# Tuning a minibinder against an AsnC/Lrp ligand-binding domain

The binder covers an exposed β-strand edge and a neighbouring helix on its target, a bacterial protein containing the ligand-binding domain of AsnC/Lrp transcription regulators.

Target sequence: MVTALVLLNLDRNQIKDVSQKLVDMQEVSEVYSVAGRYDLVAIIRVKNNEQIADTITGKFSELEGITATETLIAFNTFSRHDLELMFSIGE

Starting binder, 67 residues: DNFIVVFRNSASKREFKLLREAILEFFSEVEKIIEENADEESAEEIEKKAEKKADEIVRKFEKKISS

This is the structural model for those sequences.
């Protein structure tokens, strides 16, 4: 499971419509209307890295009314040692 | 451990195309760093290398969209 957060600025008259469209996307787990420099925060949760890129370039890019985005990608690292501990070696 | 990579762009088709390329480059380069260093480096050292590469990719992306 891979998580990204997208901060969106929108044309004022599009906020409700974009919020509704975002909530309907399977890739979007949560949408928040926020106060500050941005209008919305969308949380993307998908199975793999390509789906994050595809969601942003395919679905978000087609939304009418977006003026700017900021995309935050959380990343975790694993070593080969960590992976071996997750799988039994004694077999 | 984790860190956050931040990409900022306008909503133009050109900038979204560049964003896609940068995101895919980031994941590809980090996977390579993990694979090349998994046997010899701690998770902390691997994270430092990945963060440095991510910064390079973000700077390259920002230069492309500002040109």
């Amino acid at each position: 499971m891979v998580t990204a957060l997208v901060l969106l600025n929108l044309d004022r008259n599009q906020i409700k419509d974009v919020s509704q469209k975002l909530v309907d996307m399977q890739e979007v787990s949560e949408v928040y209307s926020v106060a500050g420099r941005y209008d919305l925060v969308a949380i993307i949760r998908v199975k793999n890295n390509e789906q994050i890129a595809d969601t942003i370039t395919g679905k978000f890019s087609e939304l009418e009314g977006i003026t700017a985005t900021e995309t935050l990608i959380a990343f975790n690292t694993f070593s080969r040692h960590d992976l071996e501990l997750m799988f039994s070696i004694g077999e | 451990d984790n860190f956050i990579v931040v990409f900022r762009n306008s909503a133009s088709k050109r900038e979204f195309k560049l964003l896609r390329e940068a995101i895919l480059e980031f994941f590809s380069e980090v996977e390579k760093i993990i694979e090349e260093n998994a046997d010899e480096e701690s998770a902390e050292e691997i994270e430092k290398k990945a963060e440095k590469k991510a910064d390079e990719i973000v700077r390259k992306f920002e230069k492309k969209i500002s040109s």

The binder's strand pairs with target T69, T71, I73 and F75 through backbone hydrogen bonds, while its first helix lies across target A53, T57, I73 and F75. All structures and effects here are computed, by comparing predicted interfaces, and none is measured. Each variant is built on the best design so far, called the baseline, and judged against it.

## 1. F3I and A11L

Binder F3 pairs with and rests against target F75, while A11, in a loop, nestles against target I66 and T67.

The predicted effect is negative, and no reliable pose emerges. Losing the ring or crowding the loop could be responsible. Both changes are dropped.

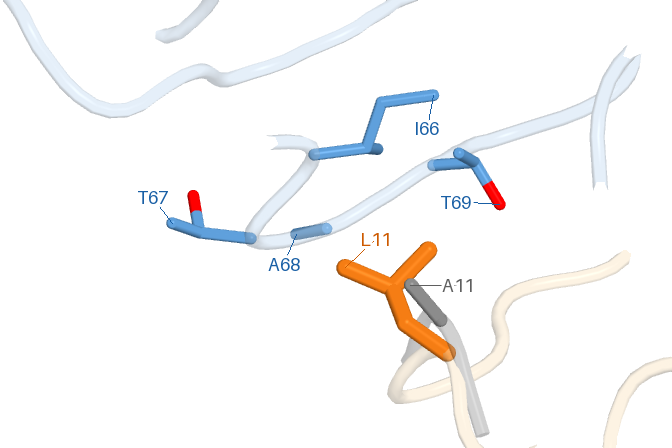
A11L beside target I66 to T69, with the old side chain gray, the new one orange and target residues blue. The close-ups each come from a single predicted structure, whose polar contacts are dashed; the discussion ignores those that don't recur across predictions.

## 2. A38T and E47N

Loop residue A38 has no stable contact, and E47, on the binder's second helix, grazes target T77.

The predicted effect is neutral, so the baseline stands. N47 reaches target F75, to no evident advantage.

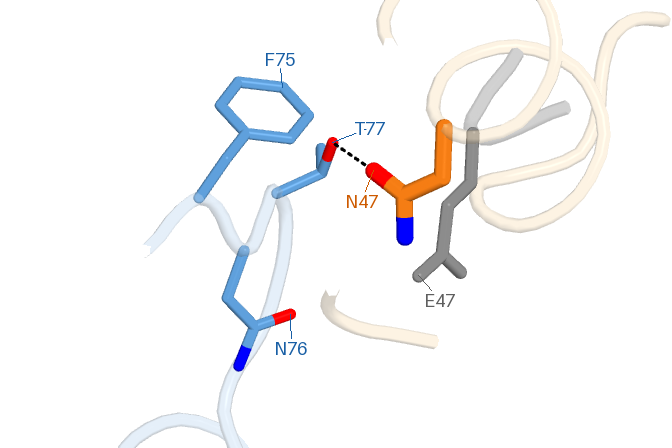
E47N with target F75, N76 and T77.

## 3. S10E

S10 ends the binder's strand and only brushes target T67 and A68.

The predicted effect is strongly positive, and S10E enters the baseline. E10 touches the same residues just as lightly, so its own contacts do not explain the gain. Elsewhere, binder R8 and A38 gain hydrogen bonds to target Y38 and R80, respectively, and binder F27 meets target F75. The whole binder may be better seated.

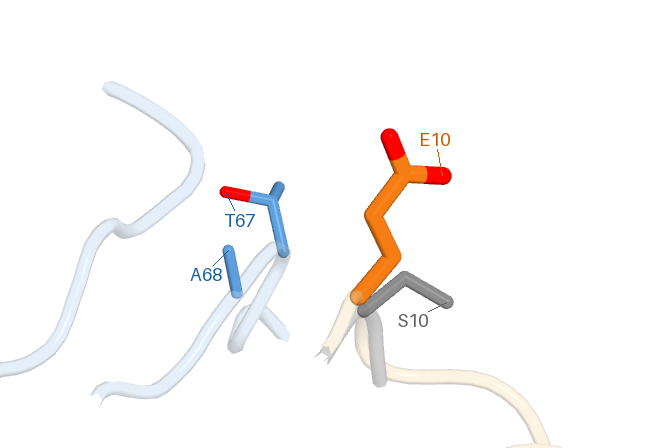
S10E next to target T67 and A68.

## 4. V5Q and F27L

Strand residue V5 pairs with and leans on target I73. From the first helix, F27 covers target N49, I52, I73 and F75.

A large negative effect is predicted, with no convincing pose. A polar glutamine and a smaller leucine probably serve this hydrophobic patch poorly, though their effects cannot be separated.

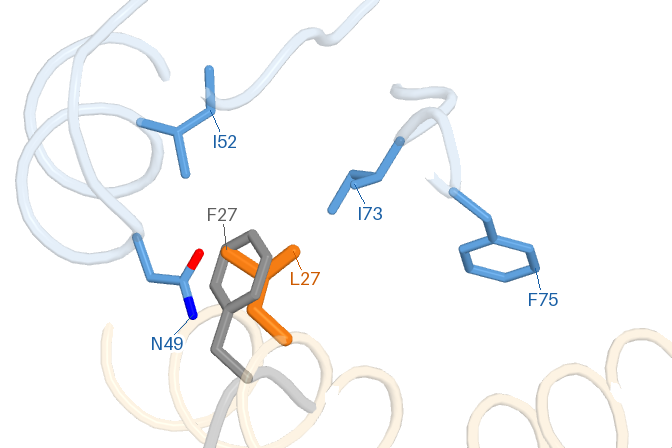
F27L among target N49, I52, I73 and F75.

## 5. V5M and E47S

Binder V5 lies against target I73, and E47 skims target T77.

The predicted effect is negligible, and neither change is kept. M5 preserves the valine's contacts, plausibly because it is also hydrophobic, and S47 hydrogen-bonds to target T77. Binder F7 and F27 lose their packing against target I73, which may offset the gains.

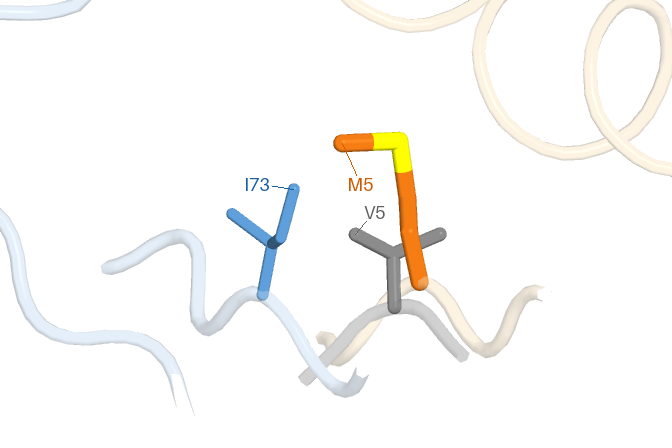
V5M beside target I73.

## 6. D39G and A43E

Loop residue D39 forms a salt bridge with target R80, and A43, on the second helix, has a backbone hydrogen bond to target D82.

With a neutral predicted effect, the baseline holds. Both links disappear while E43 settles against target F78, suggesting that these peripheral bonds are replaceable.

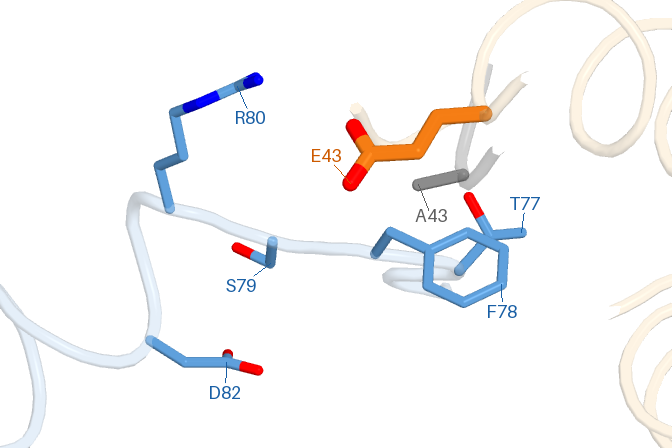
A43E near target T77, F78, R80 and D82.

## 7. N9T, R20S and S42K

Strand residue N9 hydrogen-bonds to target T69. On the first helix, R20 makes a salt bridge with target D54 and a hydrogen bond to target T57. Loop residue S42 grazes target S79, H81 and D82.

Here the predicted effect is negative. T9 keeps its bonds and K42 finds no lasting partner, while S20 touches only target A53. Losing the long, charged arginine is a likely cause, although it is not tested alone.

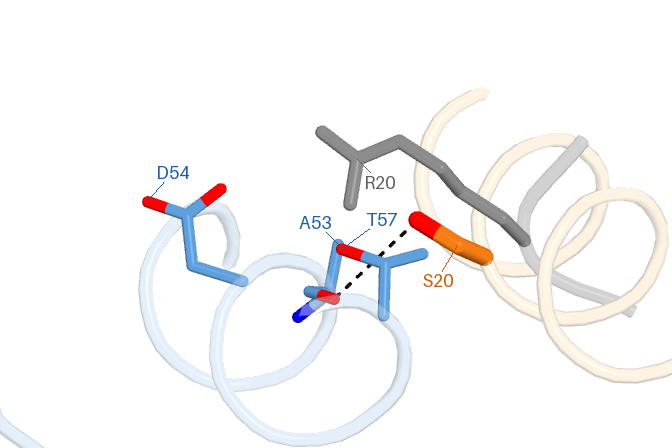
R20S with target A53, D54 and T57.

## 8. D1S, V6T and N9H

At the binder's N-terminus, D1 pairs with the backbone of target T77. Along the strand, V6 contacts target E70 and L72, and N9 bonds to target T69.

The variant has a strongly negative predicted effect. S1 and H9 retain those bonds, but T6 loses target L72. A more polar side chain at position 6 may weaken the strand's packing.

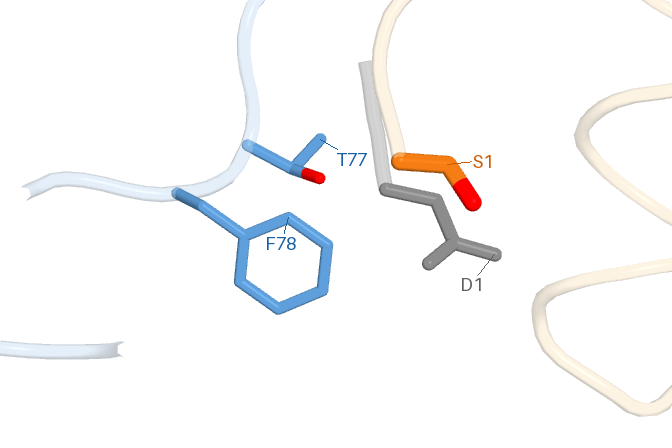
D1S beside target T77 and F78.

## 9. F16W, I23M and A43E

On the first helix, F16 touches target S61 and T69, and I23 touches target A53 and I73. Binder A43 bonds to target D82.

The predicted effect is positive, and all three changes are carried forward. W16 adds target I56 and T57, M23 also reaches target I56, and E43 only skims target T77. The broader ring and longer, flexible methionine plausibly fill the space between the target's helix and strand, but no single change can be credited.

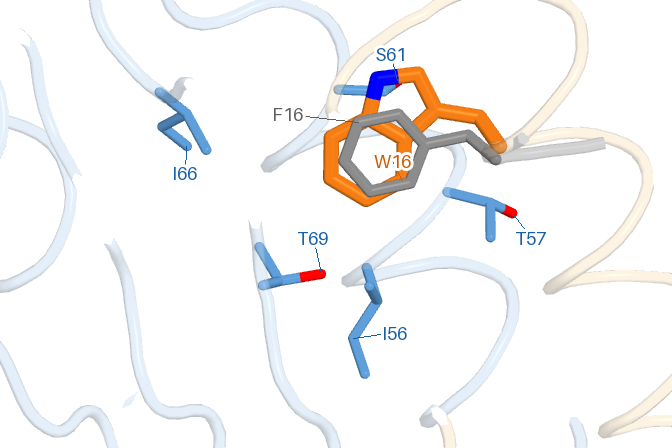
F16W among target I56, T57, S61, I66 and T69.

## 10. D1S and V30N

Binder D1 now rests against target F78, and V30, on the first helix, against target F75.

Together the changes have a positive predicted effect and join the baseline. S1 has no stable contact, and N30 stays on target F75. Binder V5 and F26 gain packing against target I73, so the benefit may be indirect.

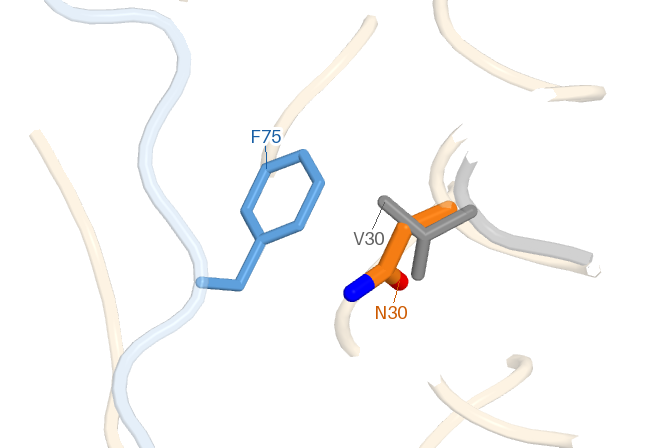
V30N beside target F75.

## 11. V6T, N9H and A38I

Binder V6 lies against target E70, N9 bonds to target T69, and A38 has no regular partner.

The predicted effect is strongly negative. T6 makes only glancing contacts, I38 finds no steady ones, and the pose shifts: H9 pairs with target T67, and binder F3 with target I73 instead of F75. This two-residue slip along the strand probably accounts for the loss.

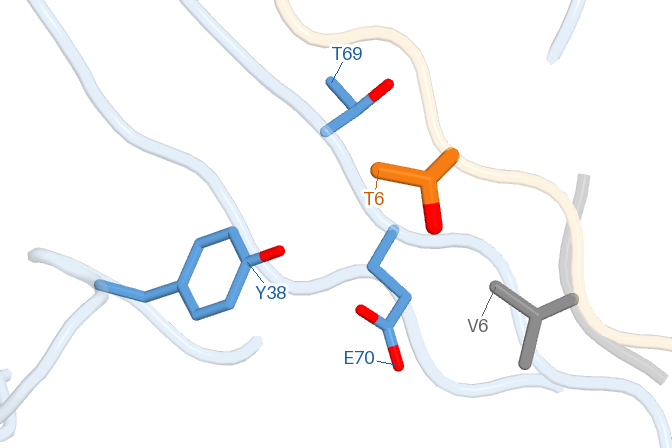
V6T near target Y38, T69 and E70, with the old binder laid onto the new pose.

## 12. N9H and F26A

Binder N9 bonds to target T69, and F26, on the first helix, leans on target I73.

Essentially no effect is predicted, and the baseline stays. H9 keeps the bonds, and A26 touches target F75. Histidine is thus tolerated here, which points suspicion at V6T in variants 8 and 11.

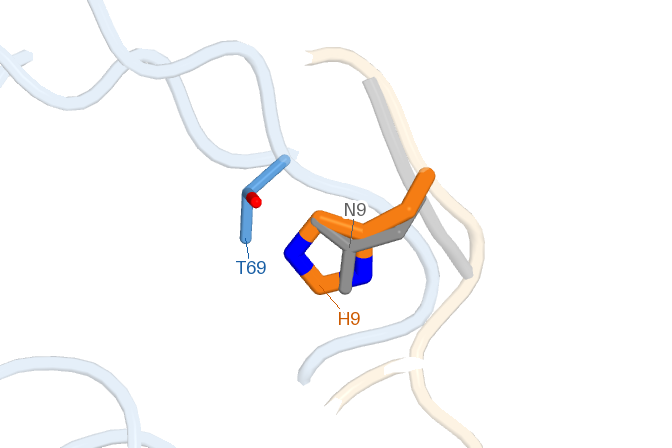
N9H beside target T69.

## 13. F7Q and R8T

Within the binder's strand, F7 pairs with target T71, and R8 lies against target E70.

The predicted effect is large and negative, leaving no dependable pose. Both new residues could still make backbone bonds, so the original side chains may be needed to support the strand or its packing.

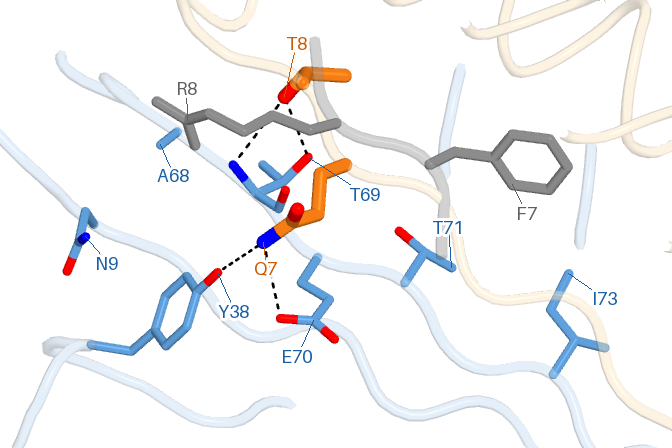
F7Q and R8T with nearby target residues, including Y38, E70, T71 and I73.

## 14. S1A

The binder's terminal S1 has no stable contact with the target.

A strongly negative effect is predicted, and the binder cannot be placed reliably. The contacts do not explain this.

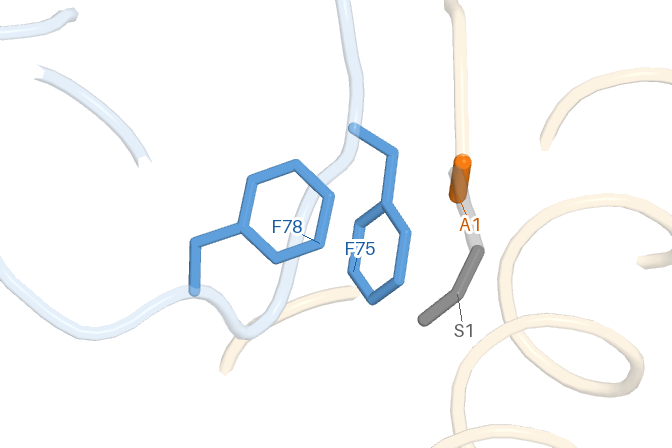
S1A near target F75 and F78, with the variant laid onto the earlier design's pose.

## 15. V6M and F27G

Binder V6 touches target E70, while F27 covers target N49, I52 and I73.

This pair's predicted effect is strongly negative, with no trustworthy pose. Glycine removes the ring and tends to destabilize helices, a plausible cause, though M6 may contribute.

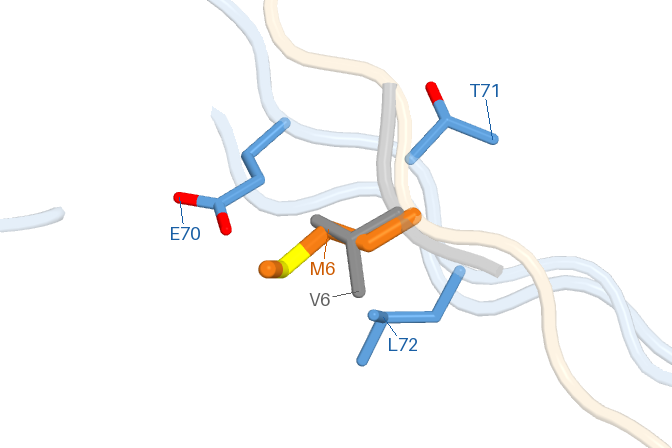
V6M with target E70, T71 and L72.

## 16. N9H, A50M and I57V

Binder N9 bonds to target T69. On the second helix, A50 sits against target F75, and I57 has no steady contact.

The prediction shows a large negative effect. H9 keeps its bonds, but M50 only grazes target F75, binder V5 and F26 lose packing against target I73, and binder E31 nears the like-charged target E50. The bulkier methionine may displace the helices, though the other changes could share the blame.

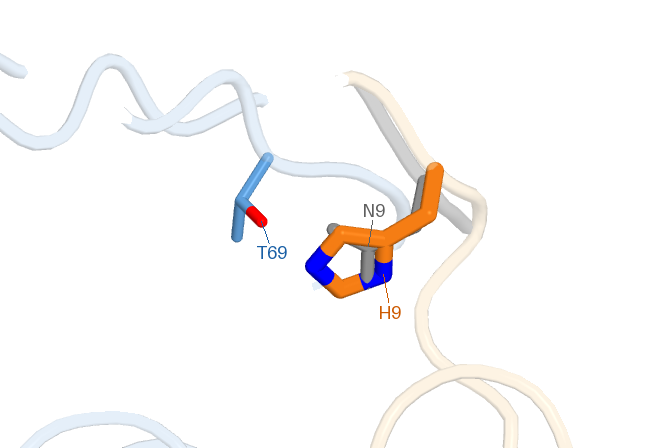
N9H with target T69.

## 17. A11Y

Loop residue A11 fits against target I66 and T67 and shares a backbone hydrogen bond with the latter.

The predicted effect is strongly negative, and no reliable pose remains. Tyrosine is probably too large for this spot, a reading that also fits leucine in variant 1.

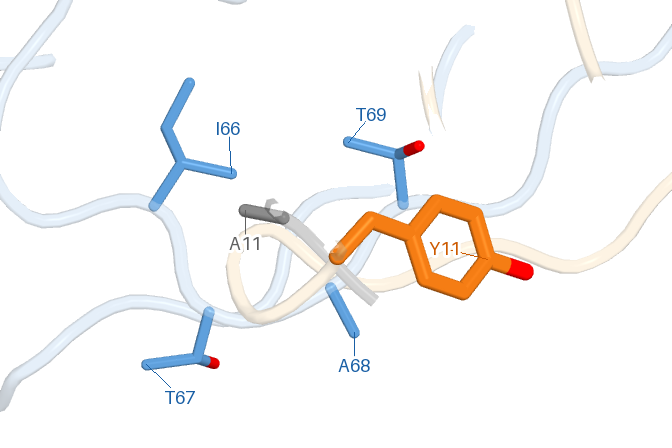
A11Y near target I66 to T69, with the variant laid onto the earlier design's pose.

## The resulting design

Variant 10 is the best overall. It carries D1S, S10E, F16W, I23M, V30N and A43E, whose combined predicted effect over the start is strongly positive, and its interface is modelled with confidence.

Final sequence: SNFIVVFRNEASKREWKLLREAMLEFFSENEKIIEENADEESEEEIEKKAEKKADEIVRKFEKKISS

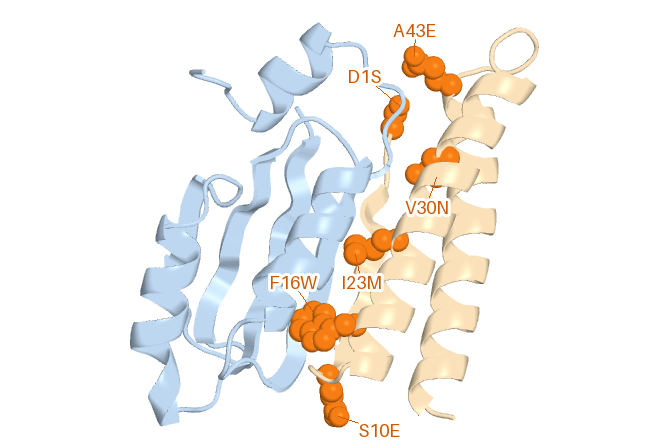
The final complex, with the target pale blue, the binder pale orange and side chains that differ from the start as orange spheres.

## What this target wants from a binder

The predictions favor a strand held in register, with binder positions 3, 5, 7 and 9 paired to target F75, I73, T71 and T69. The favored strand keeps F3, V6, F7 and R8, a hydrophobic residue at 5 and a hydrogen-bonding one at 9, followed by glutamate at 10 and a small alanine at 11.

On the first helix, they favor large hydrophobic side chains at 16, 23 and 27, covering target I52, I56 and I73, and arginine at 20 opposite target D54. Binder positions 26, 39, 43 and 47 appear more forgiving.

They argue against bulk at binder position 11 and possibly 50, polar replacements at 5 to 7, and shrinking R20 or F27. Most of this is inferred from combined changes. Serine is also favored over alanine at position 1, a reminder that a residue without stable contacts can still sway a prediction.